# Side-chain swaps in a minibinder against a 2'-5' RNA ligase family protein

The target was a 2'-5' RNA ligase family protein from Microbacterium.

Target sequence: MRASTPHAVGHPNTGHVTIRGFSEPDRVDALKQALATWAEGQTPIHLSVEAIDGFPPPFQIVIARLEPTPSLVARYASLTSALDSTDFHRIGELPLDEWVFHLSLIYAGGLDSISWETLCDRSRRVVEPRPKEVITSADFVWYANGTEYIETLPFGAPGQALGVRSVDNP

Starting binder sequence: LPRPDEVEALVVTGRSFPELMRRVEEEARRLYPGRGIVLQSDLAESPDLSPEEALQLDVLAASEARAR

Structure prediction before any mutation:
Amino acid sequence: MRASTPHAVGHPNTGHVTIRGFSEPDRVDALKQALATWAEGQTPIHLSVEAIDGFPPPFQIVIARLEPTPSLVARYASLTSALDSTDFHRIGELPLDEWVFHLSLIYAGGLDSISWETLCDRSRRVVEPRPKEVITSADFVWYANGTEYIETLPFGAPGQALGVRSVDNP
Amino acid sequence: LPRPDEVEALVVTGRSFPELMRRVEEEARRLYPGRGIVLQSDLAESPDLSPEEALQLDVLAASEARAR
């Protein structure tokens, strides 16, 4: 039994961009390993926020909607291909052309429909200039024994000039 | 439908995009400062929505928006 630390992150305080969801509470280590292997083959993602938008009832979430940049699209498609050869249970998955890349900002599920519609309509806008950043890793989140865990899965090294890392040092 | 604590996710956390996150979060606080909402950045301090419930919503909401 592992004791939880008092400083473990209960949730990423800075929010997150959702890529894919799963339900594999009994196979977390296997899933993490498969995702880590996938990540080692990836190149950076270019994030760009195109708009503030909303997901409708019953969810009622104000989001920053991300531009489907070629790198973001390619990473999402590559992940689907990798997962298609597994039997992991994926939840919320859509075809690439239907998936909305998003960063949730406000969870407003407690609002009645009129108040939600007012908030959503007031929030919608195209964002200019678009906030952008380059991402070199993804993060895997899971829960065990009432504790949230997060592990960073780095993307692959960009080139031969940096050499080949053999193994983790002790 | 799995329980929230039985959901795992692949994400990119805001640690990887701190300036982008700050800009959009500041706007979110201005849009809806009242009670009855939960900001993503305040989940660890909120009694109204647990982190695992929020993550499940994030995973599922896009699929339901498309299904409509």

Every structure and binding outcome described here was computed, and none was measured.

Step 1. The binder swaps A54→F and R66→N left predicted binding about level with the starting design, which remained the baseline. Phenylalanine lay against target Y107 as alanine had, so the larger side chain found no new partner. At position 66, in the binder's last helix, neither arginine nor asparagine kept in steady touch with the target.

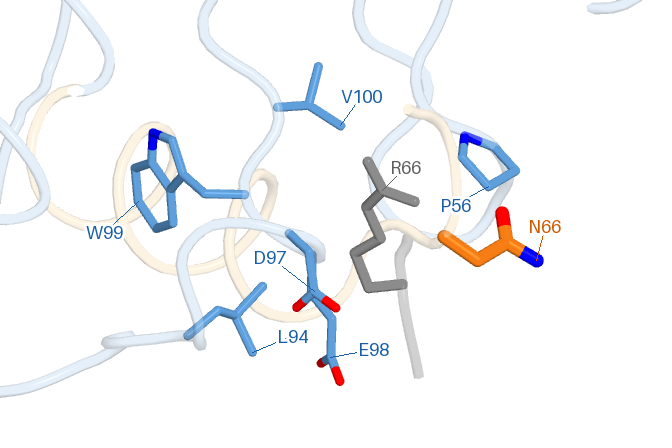
R66→N, with the old side chain in gray, the new one in orange, and target residues including L94, E98 and W99 in blue. Here and below, any dashes link polar atoms that lie close in one sampled model; the text counts only contacts that most of the models share.

Step 2. Q40→M, S41→D and R66→K together made no appreciable difference to the calculation. Binder Q40 had hydrogen-bonded to target H16, Y107 and the backbone of L105, whereas methionine held no lasting contact. Position 41 only grazed the target in either form, and K66 reached target L94 and E98. The contacts did not explain why losing the glutamine's bonds cost so little.

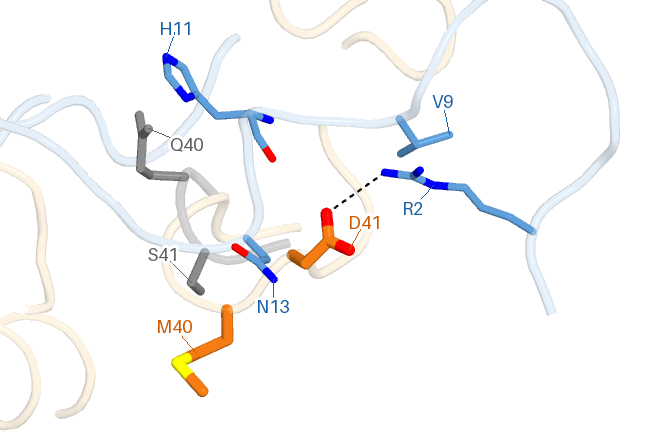
Q40→M and S41→D near target V9, H11 and N13, with the old binder laid onto the new pose.

Step 3. With E8→Q and A61→E, the prediction was essentially unchanged. Glutamine preserved the glutamate's hydrogen bonds to the backbone of target F22 and E24 and still rested on F140 and W142, suggesting that the negative charge was dispensable. Binder E61 met target F55 and F59, just as alanine had.

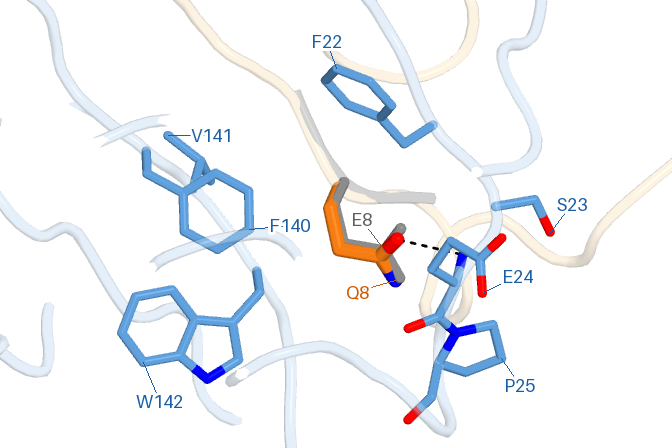
E8→Q among target F22, E24, F140 and W142.

Step 4. V11→H, V12→S and A61→Y were strongly disfavored by the calculation. The two valines had paired their backbones with target D139 and V17. The variant docked differently, with H11 bonded to target E128, S12 unengaged, and Y61 over target P12 and H16. Valine suits extended strands, so losing both may have loosened the pairing, although the bulky tyrosine could also have contributed.

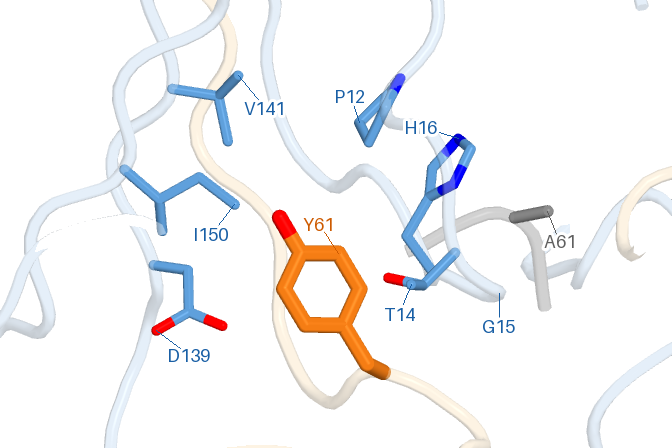
A61→Y near target P12, H16 and I150, with the old binder laid onto the new pose.

Step 5. Combining L10→Y, V12→A and E27→D produced a large predicted loss. In the baseline, binder L10 sat among the hydrophobic target residues I19, L35, W38 and A138, V12 touched target I135, and E27 formed a salt bridge with target R125. The variant could not be placed reliably, so crowding by tyrosine and poorer reach from the two shorter side chains were only possible explanations.

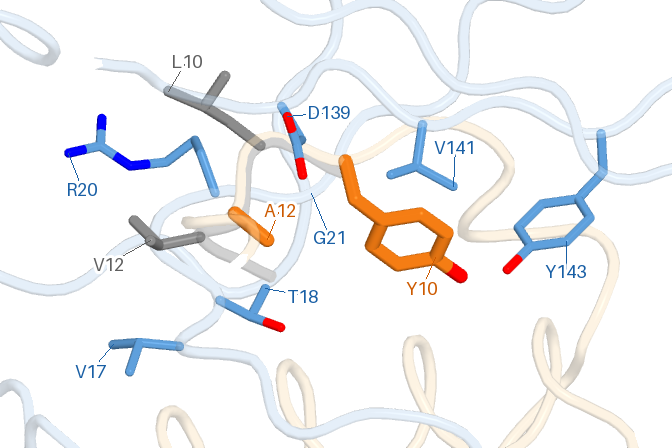
L10→Y and V12→A with target V17, R20, D139 and V141.

Step 6. For P2→A, V11→R and V12→Q, the calculation returned a large loss. Binder P2 had touched target S23 and I91, while the valines had lain against target H16, D139 and I135. No dependable pose emerged for comparison. This step and the previous two all replaced V12, which hinted that the valine mattered, but none changed it alone.

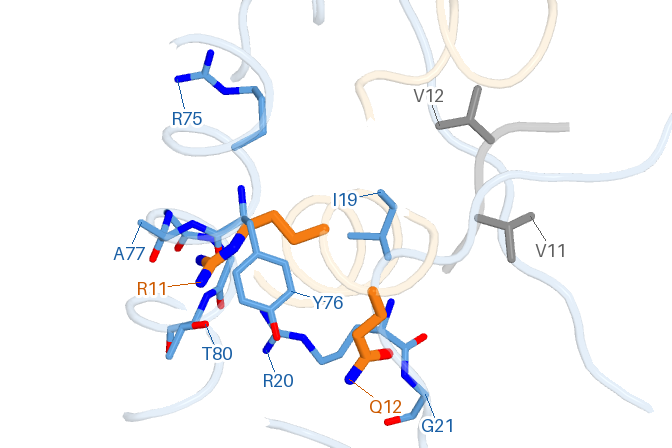
V11→R and V12→Q near target I19, R20 and L79, with the variant laid onto the earlier design's pose.

Step 7. E6→V and E8→P brought a large predicted gain, and both were carried into a new baseline. Position 6 left target S23 and P25 to settle against G21 and I91. Proline kept the backbone bond to target F22 and lay among L31, F140 and W142, while binder V7 gained backbone bonds to target F22 and E24. Nonpolar side chains probably suited these largely hydrophobic surroundings better than glutamates, though the two swaps' shares could not be separated.

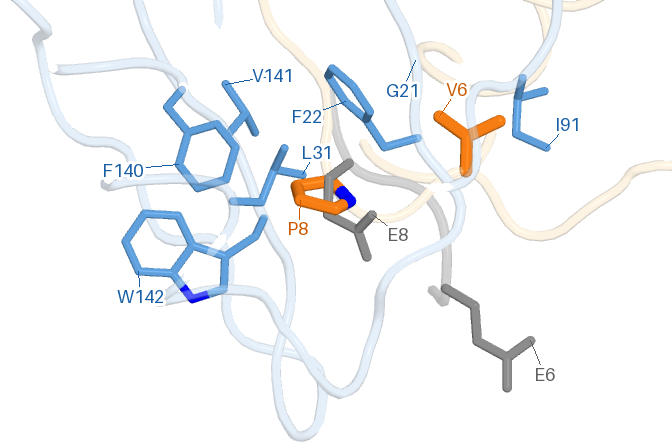
E8→P and E6→V among target F22, L31, I91, F140 and W142.

Step 8. V7→F, P8→L and T13→D were favored by the calculation, and all three joined the baseline. The binder's strand slid along the target by two residues. L8 entered the pocket of target L35, W38, L79 and A138, where binder L10 had originally sat, and bonded to the backbone of target I19 and R20. Binder V6 took over the proline's former site, and F7 paired with target V141 and leaned on Y143. D13 made a backbone bond to target E133 but brought two negative charges close. The new register plausibly outweighed that repulsion.

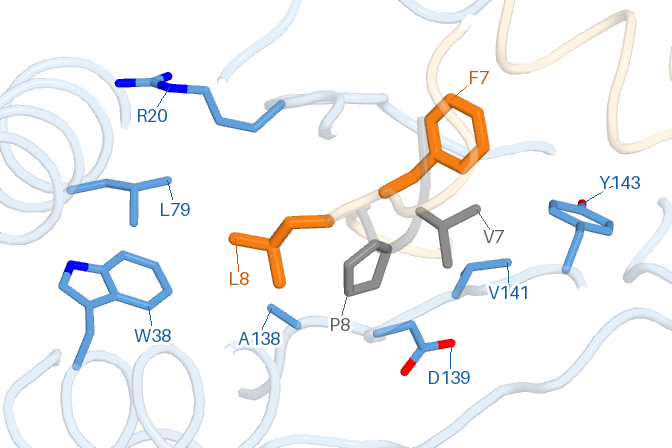
P8→L and V7→F near target W38, L79, V141 and Y143, with the old binder laid onto the new pose.

Step 9. L1→M, A9→N and Y32→F gave neither a predicted gain nor a loss against this baseline. M1 reached target I91, and N9 added a hydrogen bond to target T18 while staying paired with D139. F32 retained the tyrosine's packing against target L111, S115 and L119 but lacked its hydrogen bond to the S115 backbone. These effects were presumably small or offsetting.

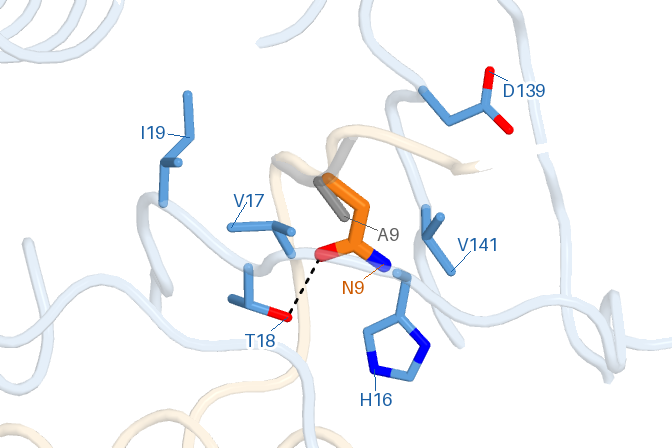
A9→N beside target H16, T18 and D139.

Step 10. The calculation was indifferent to R23→E and S63→A. Binder R23 had placed a positive charge near target R125, and glutamate turned that encounter into a salt bridge. However, binder E27 lost its own bridge to the same arginine, so one ion pair seems simply to have replaced another. Position 63 touched target G92 either way.

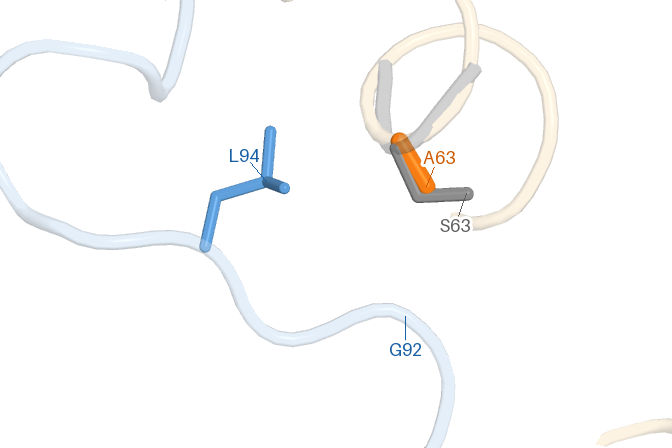
S63→A beside target G92 and L94.

Step 11. L8→Q with Q40→F led to a large predicted loss. Position 8 abandoned the pocket at target L35 and W38 for its earlier site by F140 and W142, and binder L10 resumed pairing with target I19 and R20. The cost of burying a polar amide may have driven the strand back. F40 kept the backbone bond to target L105 but gave up the glutamine's bonds to S104 and Y107. Since step 2 had tolerated the removal of Q40, position 8 was the likelier cause.

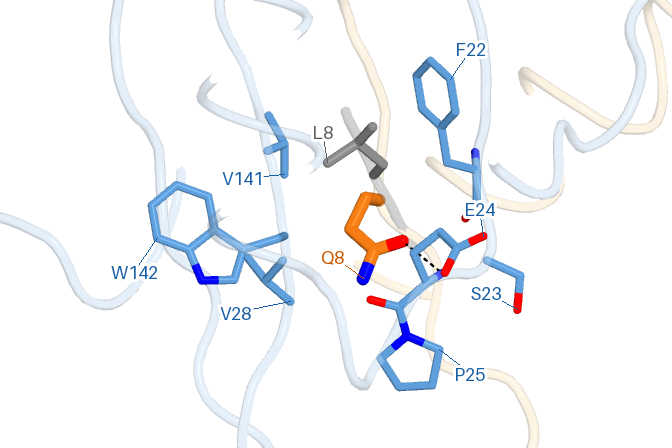
L8→Q near target F22, E24 and W142, with the old binder laid onto the new pose.

Step 12. L1→M, A9→N and L39→P came out about even with the baseline in the prediction. M1 again found target I91, and N9 touched target H16, this time without the bond to T18. Proline took the leucine's place against target I106, suggesting that a compact nonpolar ring was enough at this loop position.

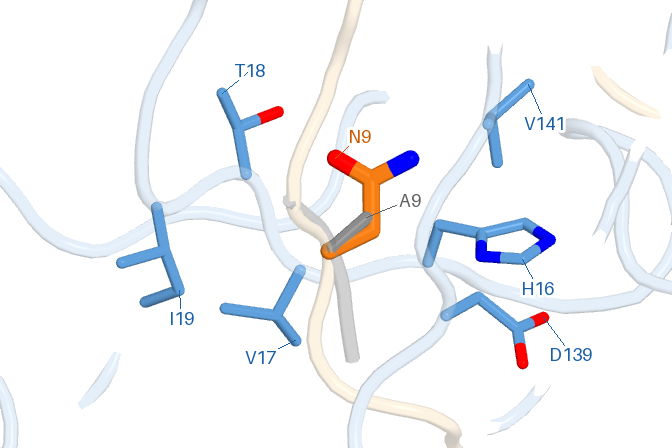
A9→N with target H16, T18, D139 and V141.

Step 13. After L10→F and L57→I, computed binding stayed much the same. F10 kept the leucine's contacts with target I19, I45, I135 and A138 and added packing against V17. I57 added target I61 to F59 and Y107, while binder F17 lost touch with target L103. Both sites appeared to accept another hydrophobic shape without rewarding it.

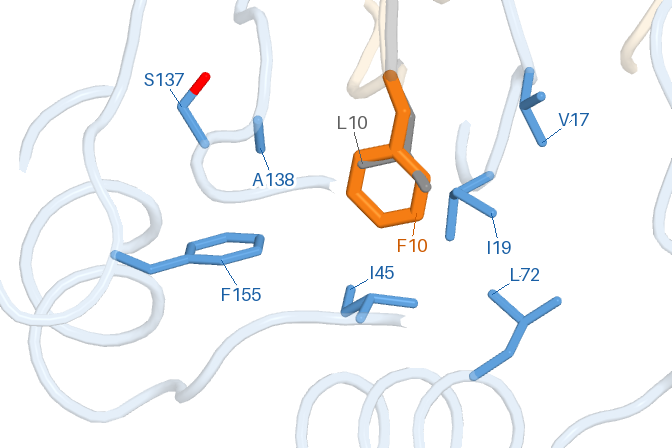
L10→F among target V17, I19, I45 and A138.

Step 14. D5→S and V11→R were neutral in the calculation. Serine maintained bonds to the backbone of target F22 and E24, though the pairing with Y143 disappeared. R11 stayed against target P12 and D139 and formed a salt bridge with the latter, to no net benefit. The same swap had been part of the large loss in step 6, but with other companions and before the strand had moved.

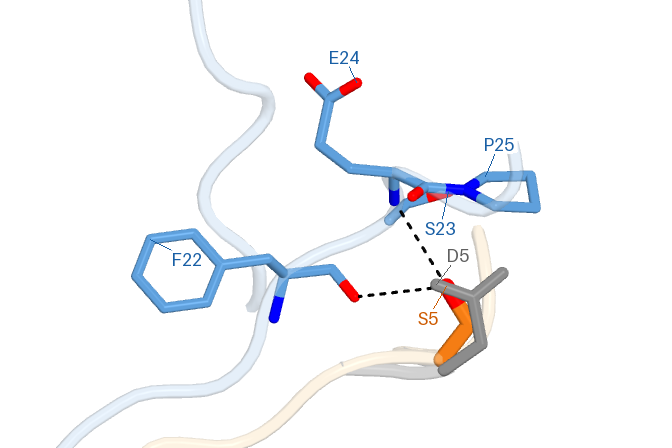
D5→S beside target F22, S23, E24 and P25.

Step 15. V6→A, I37→A and L49→F were disfavored by the calculation. Shortening binder V6 removed its packing against target F22 and L31, and shortening I37 removed its contact with target I106. F49 lay on target Y107 as leucine had. Less complete filling of two hydrophobic sites was the simplest reading, although no swap was tested separately.

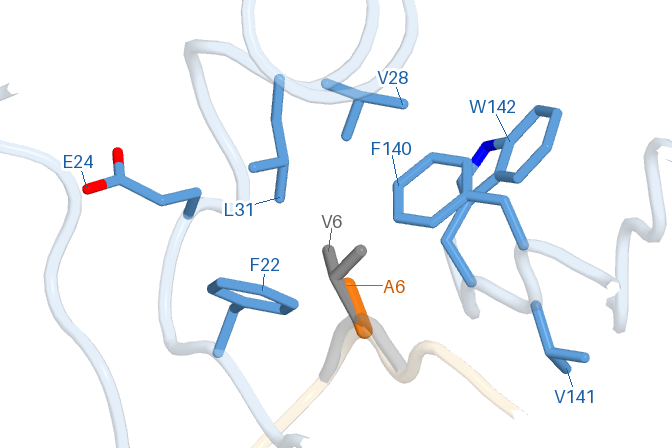
V6→A among target F22, L31, F140 and W142.

Step 16. Pairing L8→P with V24→Y resulted in a predicted loss. Proline has no backbone NH and probably could not sustain the leucine's pairing with target I19 and R20. It returned to the site by target F140 and W142, restoring the older register. Y24 exchanged the valine's contact with target L105 for a hydrogen bond to R125. Proline at position 8 had thus accompanied a computed gain when replacing glutamate, and a loss when replacing leucine.

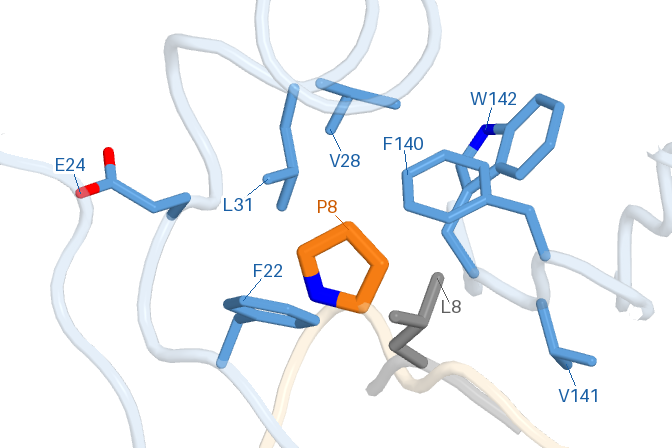
L8→P near target F22, L31, F140 and W142, with the old binder laid onto the new pose.

Step 17. A9→N and E64→Y scarcely moved the prediction. N9 hydrogen-bonded to target T18, and Y64 rested on target F59 as glutamate had. Asparagine at position 9 had now appeared in three neutral combinations, perhaps because its added contacts only repaid the cost of stripping water from the amide.

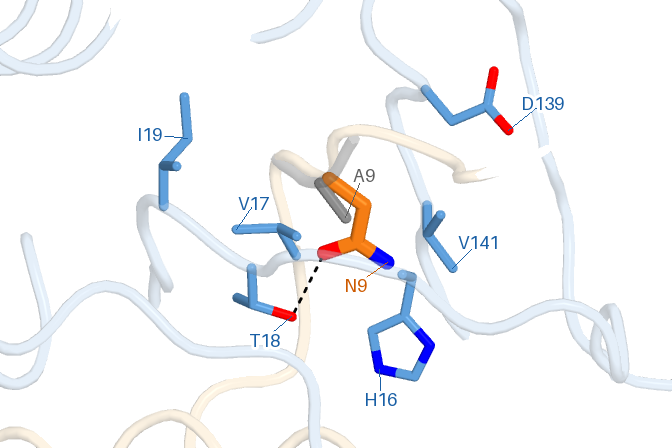
A9→N near target H16, V17, T18 and D139.

Step 18. F17→M and P51→M were heavily disfavored by the calculation. The ring of binder F17 had nestled among target L47, V49, L103 and P131 through E133. Methionine kept only E133 of these, turning to target H16 and V17 as the pose shifted. M51 added target H16 to the proline's contact with H11. The rigid ring had probably helped to seat the first helix, though a role for position 51 could not be excluded.

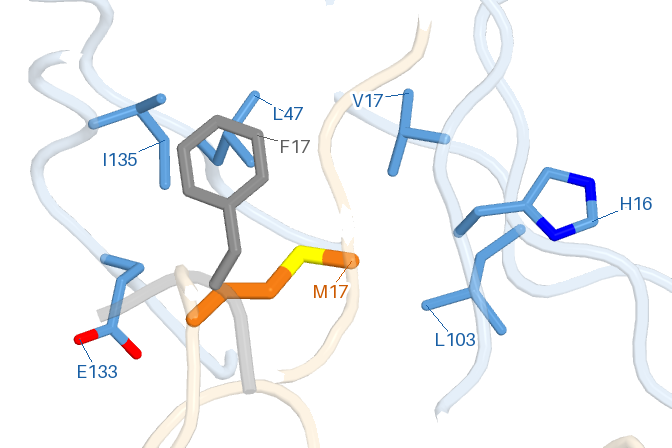
F17→M near target H16, L47, L103 and E133, with the old binder laid onto the new pose.

Step 19. With V12→A, Y32→F and L39→G came a large predicted loss. Binder V12 had packed against target G15 and L103, whereas alanine merely paired its backbone with target V17 as the strand slipped toward its old register. G39 lost the leucine's hold on target I106, and F32 moved from target L111 and S115 toward V62 and I106. Because Y32→F had been tolerated in step 9, the two truncations were the more probable causes.

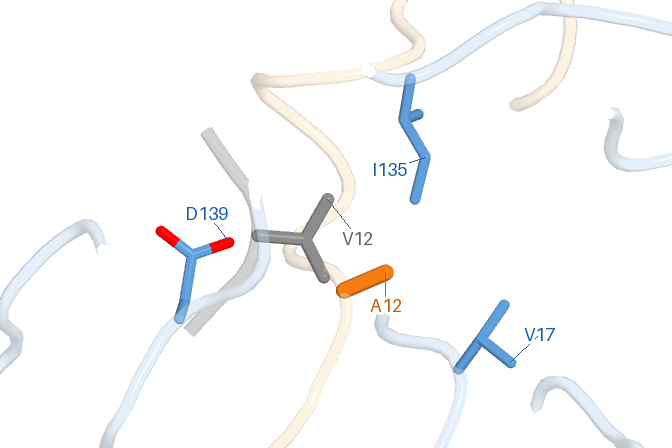
V12→A near target V17, I135 and D139, with the old binder laid onto the new pose.

The best design overall was the baseline established in step 8, which the calculation strongly favored over the start. Its net changes were E6→V, V7→F, E8→L and T13→D.

Final binder sequence: LPRPDVFLALVVDGRSFPELMRRVEEEARRLYPGRGIVLQSDLAESPDLSPEEALQLDVLAASEARAR

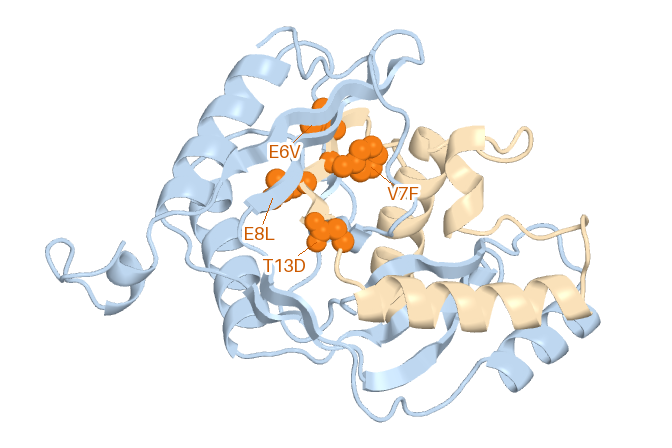
The whole final complex, with the target in pale blue, the binder in pale orange, and side chains that differ from the start as orange spheres.

Against this target, the predictions favored a binder strand that paired its backbone with target residues V17 to F22 on one side and D139 to Y143 on the other, with nonpolar side chains at alternate positions. Binder V6 fitted among target F22, L31, F140 and W142, and L8 filled the pocket at target L35, W38 and L79. Position 10 accepted leucine or phenylalanine beside target I19 and I45, and V12 covered target L103. Beyond the strand, the favored designs kept an aromatic F17 against target L47 and V49, and nonpolar side chains at positions 37 and 39 against target I106.

The predictions argued against glutamine or proline in place of L8, small or polar residues at position 12, methionine at 17, and trimming positions 6, 37 or 39 to alanine or glycine. Extra hydrogen bonds or salt bridges at binder positions 9, 11 and 23 brought no computed benefit. Since every step combined swaps, these preferences were inferences from the pattern as a whole.